# Side-chain swaps in a minibinder against a bacterial lipocalin-like protein

The target was a lipocalin-like domain-containing protein from bacteria.

Target sequence: MPKIDNFLGKWKMLPEMSVYATGEPPKSGTYEIVQDGDKLTFIMDWVDAAGEAKHMAYSEICDGQFHPYTDAPIADEICLTLESDHILKSVAKLAGEVKLTAIRELTAEGQLKVVMSSHSADGTPFSHHSVYQKSN

Starting minibinder: MSEKINSPFINSDALYSLVKRAYEIKRLVPSKEERRRRAEELFEEFPEYSIFEEDMIKWLLRN

Backbone model:
Amino acid sequence: MPKIDNFLGKWKMLPEMSVYATGEPPKSGTYEIVQDGDKLTFIMDWVDAAGEAKHMAYSEICDGQFHPYTDAPIADEICLTLESDHILKSVAKLAGEVKLTAIRELTAEGQLKVVMSSHSADGTPFSHHSVYQKSN
Amino acid sequence: MSEKINSPFINSDALYSLVKRAYEIKRLVPSKEERRRRAEELFEEFPEYSIFEEDMIKWLLRN
């Protein structure tokens, strides 16, 4: 069974190594992954390119199955899968269709690379690439 | 007041703004007709996320 331990903790964004398909990566940010039983919680805090502080968080059972997610405008089901010791994947559906995917990869250099992918209405894919280093 | 968003996924600023403004429309705009109009304007600003428009409008029109 893959182990989650190396994902856990607080990660500091490396904006100079991050590339977004649209817009700019934040000036700074943290990405924290916390385990509580069979759930993982993702906590993101960042300062955007305009200097405004922002916060998002969500939790989901990490069992590779879709679970309902209530009262969100962009998703109503989330699937969180630990695919290997180095790959942690989230998939979000809205009204039966996959709309967002986040793939989190632990690199050989000890960084966390997060690729959030979507597609435009004509099916053209786009993604945002964020890179983090462990901050302890 | 509602600067914290409990929504799935790691975010770009664009997606954060889209989600935040969707919550504001639902909370502050009582008319379903006006919610639809504001949502349509919102997606003109964020065309890369137009795949969410139809279902987000349905979400805005629910109680």

All structures, and every verdict on whether a swap helped, harmed or preserved binding, were computed rather than measured.

## Design 1: F52Y

F52, in the binder's third helix, lay against target residues I74, L94, K99 and L100. Swapping it for tyrosine lowered predicted affinity. Y52 lost L100, and the salt bridge from binder D55 to target K99 disappeared. The added hydroxyl probably suited this largely nonpolar patch poorly.

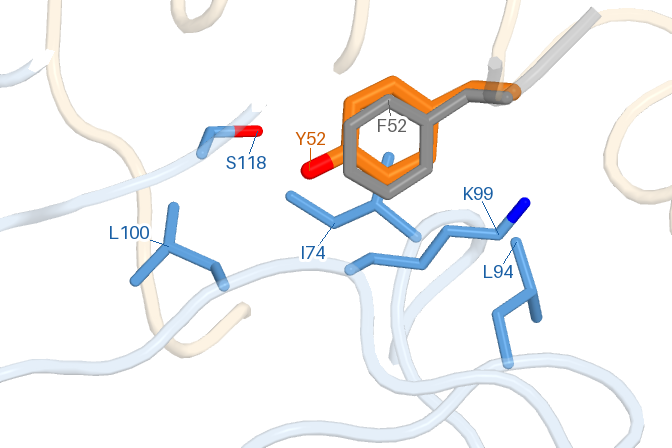
F52Y beside target I74, L94, K99 and L100, with the old side chain gray, the new one orange and target residues blue. Here and below, any dashes link polar atoms that lie close in one sampled model; the discussion ignores those that don't recur across predictions.

## Design 2: E3K

This swap reversed the charge of a binder loop residue that only grazed target H55. Predicted affinity was about the same, and the starting design remained the running best. K3 found no lasting partner, which suggested that charge mattered little here.

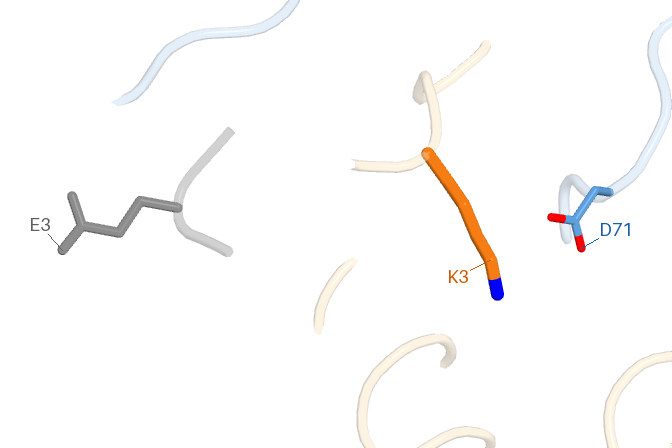
E3K near target D71, with the old binder laid onto the new pose.

## Design 3: I51G

Binder I51, in helix 3, touched target K99, H119 and A121 and hydrogen-bonded to K99 through its backbone. Removing the side chain left predicted affinity essentially unchanged, and the swap was not kept. G51 preserved the backbone bond, so the side chain seemed dispensable, though a new bond from binder S50 to the target A121 backbone may have compensated. Binder D55 lost its salt bridge here too.

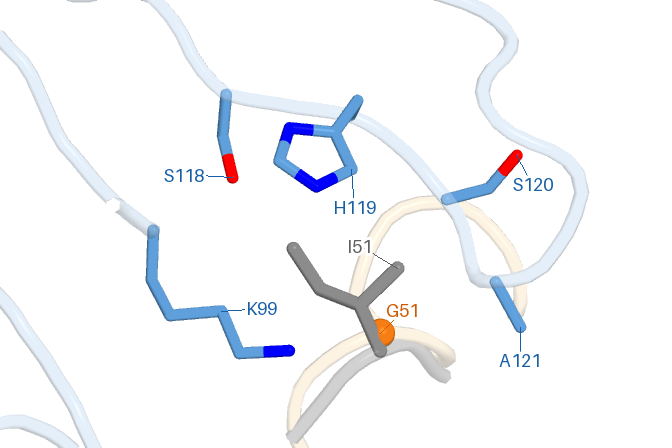
I51G beside target K99, H119 and A121.

## Design 4: I10V, I51D and D55E

Binder loop residue I10 brushed target M44 and M116. In helix 3, I51 rested on target K99, H119 and A121, while D55 touched target L94 and paired with K99. With all three swapped, predicted affinity was far lower. No reliable pose emerged, so contacts could not show which swap was responsible.

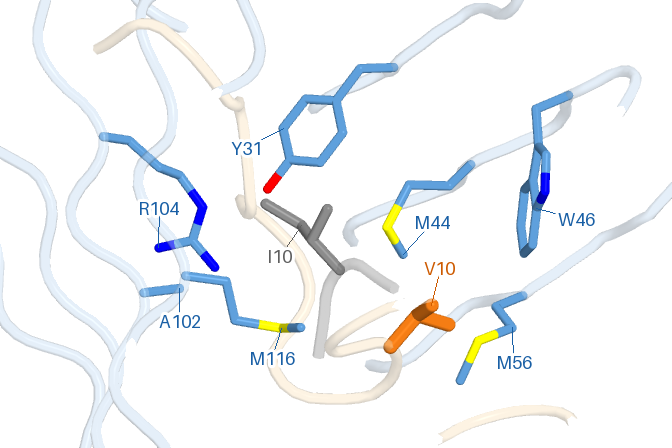
I10V among target M44, W46 and M116, with the variant laid onto the earlier design's pose.

## Design 5: M1G

The binder's first residue, which had no stable contact with the target, became glycine. Predicted affinity was higher, making this the running best. G1 had no steady partner either, but binder N6, P8 and I10 gained contacts with target D71, I74 and Y20, respectively, while other contacts were lost. Any effect was probably indirect, and the contacts did not clearly explain it.

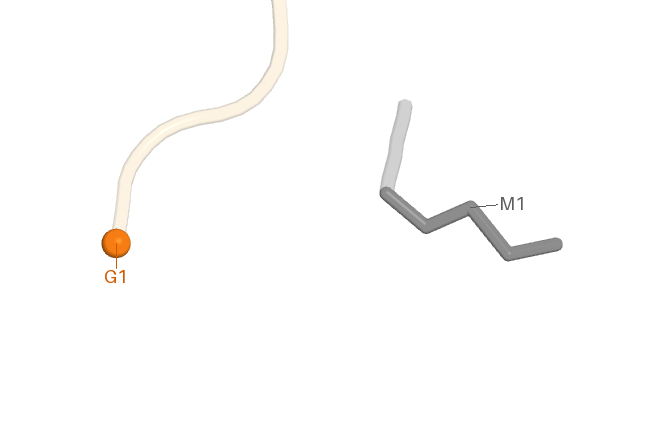
M1G, with the old binder laid onto the new pose and no target residue near enough to draw.

## Design 6: I51H

On the M1G background, histidine replaced the isoleucine lying against target K99, H119 and A121. The result was much lower predicted affinity. H51 kept the backbone bond to K99 and added a hydrogen bond to H119, but lost A121. Since glycine had been tolerated, the likely trouble was accommodating a polar ring, more than losing isoleucine.

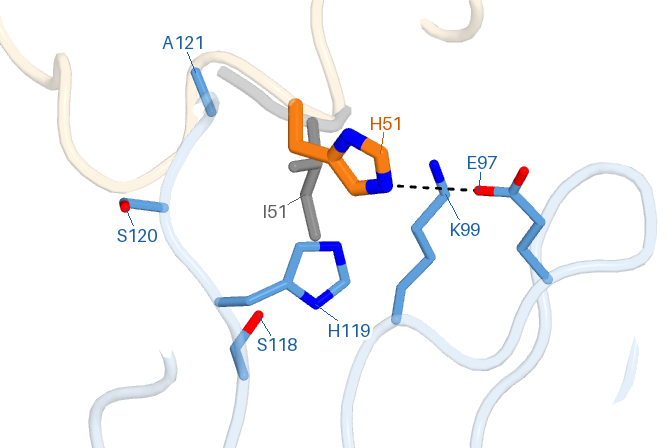
I51H beside target K99, H119 and A121.

## Design 7: E48F

Binder loop residue E48 touched target T22 and F126 and hydrogen-bonded to T22. Phenylalanine here gave lower predicted affinity. The ring reached both neighbors but could not make the hydrogen bond, suggesting that a polar partner for T22 was worth more than added nonpolar surface.

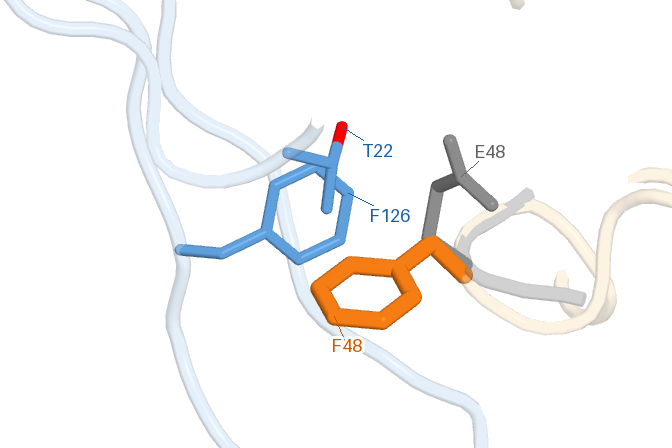
E48F beside target T22 and F126.

## Design 8: E3R, S7L and Y16K

Binder E3 grazed target H55, and binder S7 touched target M56 and shared a backbone hydrogen bond with A57. Y16, in helix 1, lay across target W46, K54 and M56. Together, the swaps lowered predicted affinity.

R3 made little contact, and both binder L7 and I5 lacked their earlier backbone bonds to A57. K16 bonded to the H55 backbone but left K54. Placing lysine near a target lysine may have been unfavorable, though no swap was isolated.

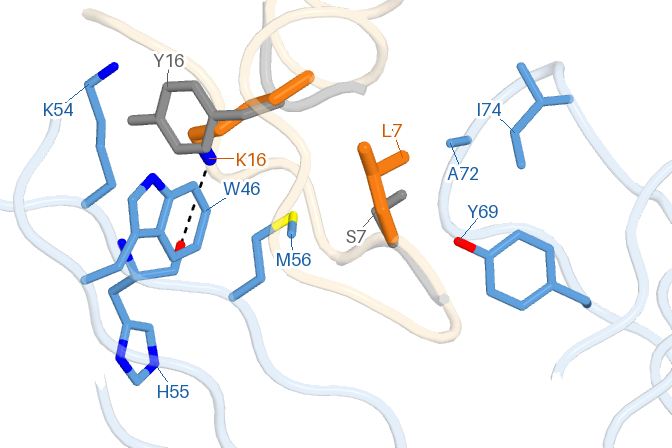
S7L and Y16K with target W46, K54, H55 and M56.

## Design 9: S12D

Binder loop residue S12 made only glancing contact with target Y20, W46 and M56. Predicted affinity held about level with aspartate, so the M1G design stayed the running best. D12 reached target H128, a contact that apparently brought no net benefit.

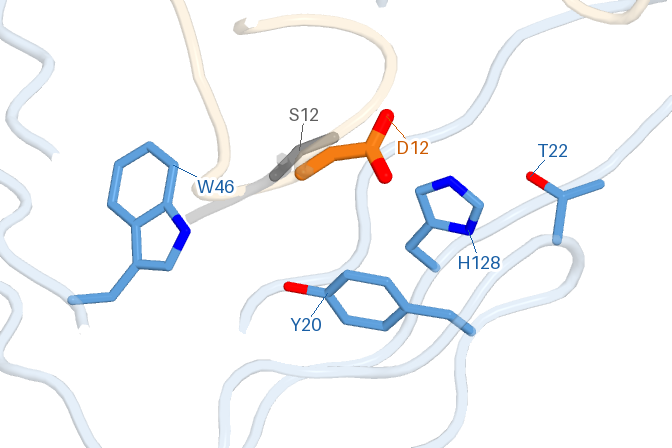
S12D near target Y20, W46 and H128.

## Design 10: N11S, Y49P and D55G

Binder N11 sat among target M13, P26, M44 and W46, with hydrogen bonds to Y20, T30, D45 and Y132. Binder Y49, also in a loop, touched target F126 and bonded to H128, while binder D55 paired with target K99. Predicted affinity came out far lower, and the complex could not be modelled with confidence. Proline may have distorted the loop and glycine loosened helix 3, but their effects were inseparable from that of N11S.

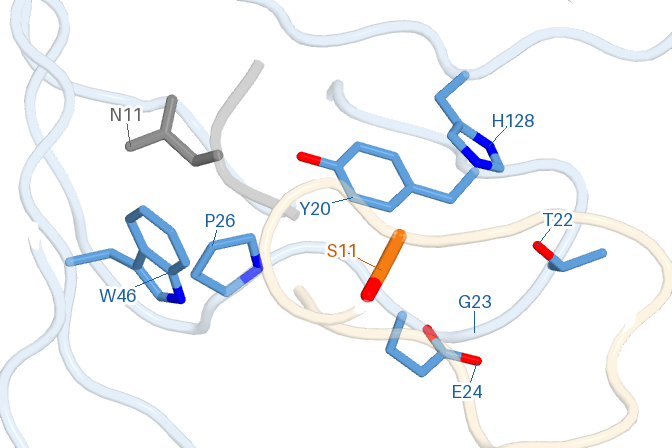
N11S near target Y20, P26 and W46, with the variant laid onto the earlier design's pose.

## Design 11: D13Y

D13, in binder helix 1, hydrogen-bonded to target W46 and formed a salt bridge with K54, but sat near the like charge of target D48. With tyrosine, predicted affinity was lower. Y13 leaned on D48 and gave up both polar interactions, a loss that perhaps outweighed any relief from repulsion.

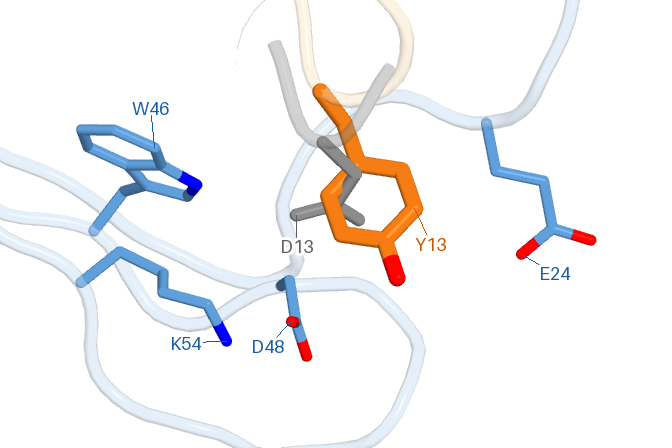
D13Y beside target W46, D48 and K54.

## Design 12: F9Y, E48T and F52M

Binder loop residue F9 nestled against the target's strands, among residues including Y58, A92, L100, A102 and M116. Binder E48 bonded to target T22, and binder F52 covered the patch around target L94. The combined swaps made predicted affinity far lower.

Y9 retained only M116, T48 lost the hydrogen bond, and M52 lost L94. A hydroxyl plausibly fitted badly in the greasy pocket around position 9, although all three swaps could have contributed.

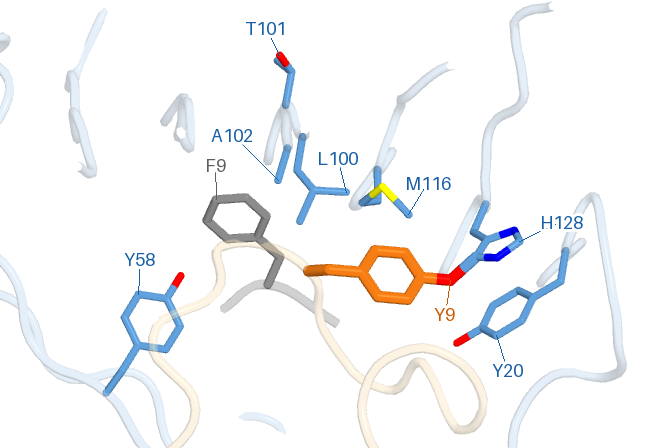
F9Y with target Y58, L100, A102 and M116.

## Design 13: E3D, S7T and F9R

All three swaps fell in the binder's N-terminal loop, where E3 skimmed target H55, S7 lay along target M56 and A57, and F9 filled its pocket. Predicted affinity was much lower, with no dependable pose to inspect. The cost of burying arginine's charge was a likely cause, but F9R was not tested alone.

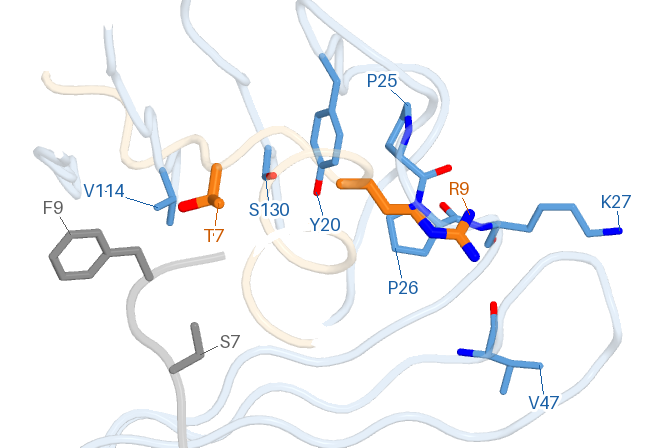
F9R and S7T with target Y20, P26 and V114, the variant being laid onto the earlier design's pose.

## Design 14: S7A, I10P and N11I

In the same loop, S7 bonded to the target A57 backbone, I10 touched target Y20, M116 and H128, and N11 held its network of hydrogen bonds. Predicted affinity was far higher, and this design, still carrying M1G, became the running best.

A7 and I11 both touched target M56, and P10 settled against target M44 and V114. The hydrogen bonds at positions 7 and 11 were gone, but binder N6 now bonded to the A57 backbone. Proline may have stiffened the loop, and nonpolar side chains may have been cheaper to bury against the methionines. The gain could be credited only to the swaps as a group.

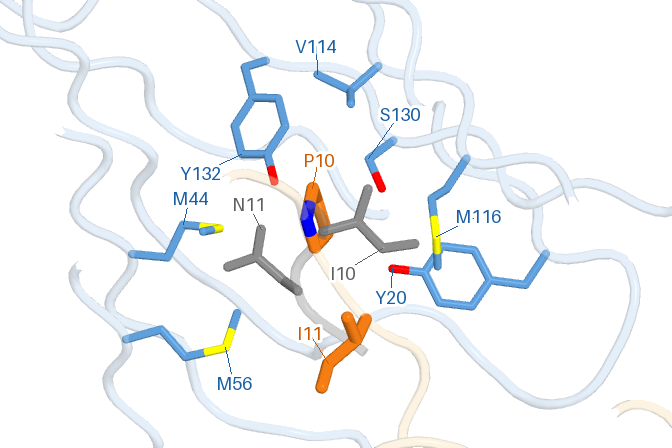
I10P and N11I among target M44, M56, V114 and M116.

## Design 15: N6D

Binder N6 now touched target Y58 and hydrogen-bonded with A57, Y69 and D71. Turning its amide into a carboxylate left predicted affinity far lower. D6 kept a backbone bond to Y69 but lost the bonds to A57 and D71. Aspartate lacks asparagine's side-chain hydrogen-bond donor, and its charge probably repelled D71.

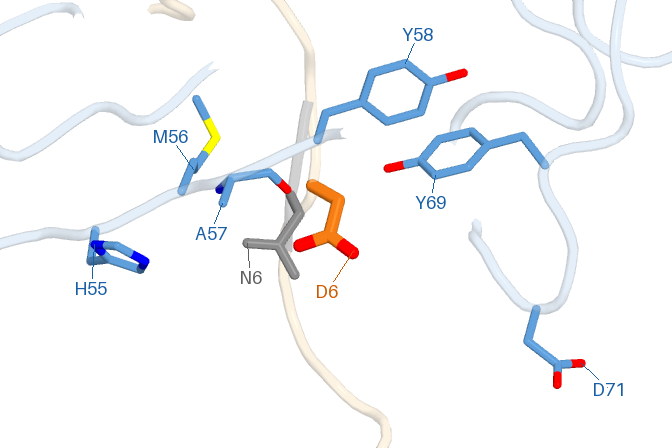
N6D beside target A57, Y58, Y69 and D71.

## Design 16: P8A

Binder P8 fitted against target F42, Y58, I78 and L80, with backbone hydrogen bonds to Y31 and R104. Alanine brought much lower predicted affinity. A8 merely brushed Y58, and binder N6 lost its bonds to target A57 and Y69. The proline ring likely both filled a hydrophobic hollow and held the neighboring backbone in shape.

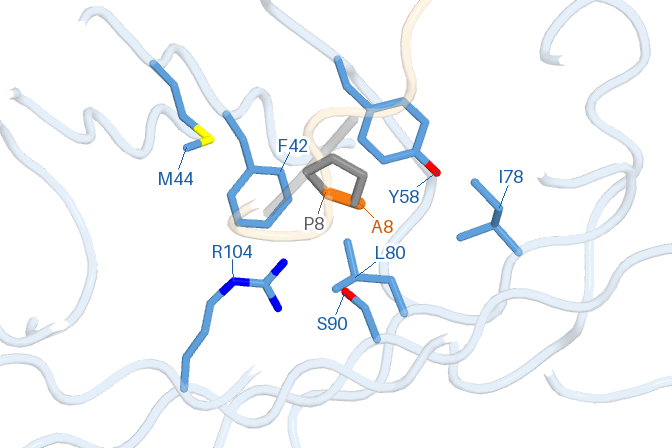
P8A among target F42, Y58, I78 and L80.

## Design 17: K4A, L15I and W59F

Binder K4 touched target D71, L15 in helix 1 met target I74 and L100, and W59 in helix 3 rested on target P73. For this combination, predicted affinity was far lower. A4 left D71, I15 traded L100 for target M116, and F59 spread across target D71, A72 and P73. Binder N6 also lost its hold on target A57 and Y58, so a shifted loop may have contributed, though no single swap could be blamed.

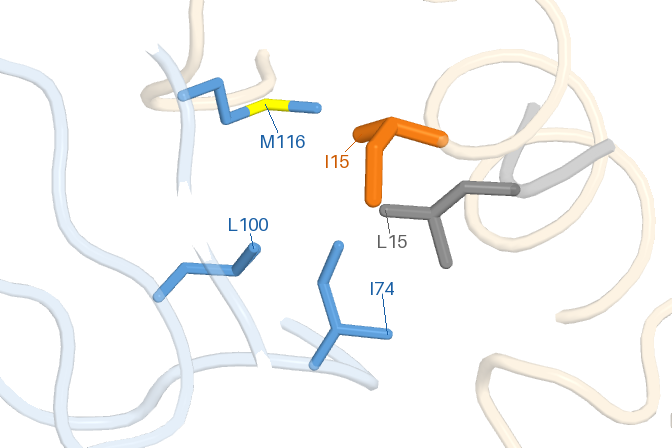
L15I beside target I74, L100 and M116.

## Design 18: D55N

Binder D55 lay against target L94 and formed a salt bridge with K99. Its neutral counterpart gave far lower predicted affinity. N55 kept L94 and bonded to the target P73 backbone, but the bridge was gone. Design 3 had lost that bridge without penalty, so the accompanying loss of contacts at binder K4 and N6 may also have mattered.

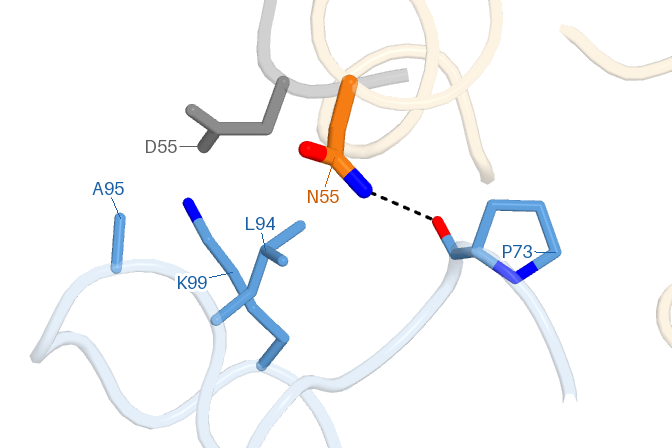
D55N beside target P73, L94 and K99.

## The final design: M1G, S7A, I10P and N11I

Design 14 was the best overall, with a confidently modelled interface and far higher predicted affinity than the start.

Final sequence: GSEKINAPFPISDALYSLVKRAYEIKRLVPSKEERRRRAEELFEEFPEYSIFEEDMIKWLLRN

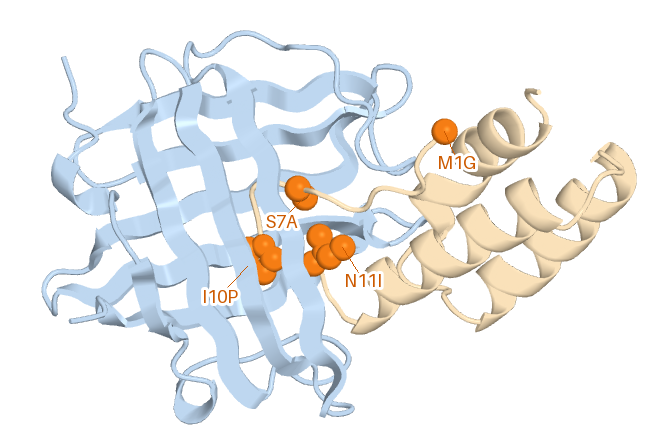
The final complex, with the target pale blue, the binder pale orange and side chains that differ from the start as orange spheres.

## What this target wants from a binder

The predictions favored a largely nonpolar binder loop lying against the target's strands. Single swaps supported a neutral amide at N6, near target A57 and D71, and proline at position 8. Evidence for phenylalanine at position 9, and for A7, P10 and I11, came only from combined swaps. Glycine was preferred to methionine at position 1, for unclear reasons.

Elsewhere on the binder, the predictions favored F52 on the nonpolar patch of target I74, L94 and L100, and acidic side chains at positions 48 and 55, facing target T22 and K99. D13 was preferred to tyrosine, while L15, Y16 and W59 supplied packing that was never tested individually. E3K, S12D and I51G were tolerated without gain.

The swaps to avoid, by these predictions, put an acid at position 6, trimmed P8, neutralized D55, made position 48 aromatic, or placed a polar ring at 51 or 52. Polar or charged replacements for F9 also looked risky.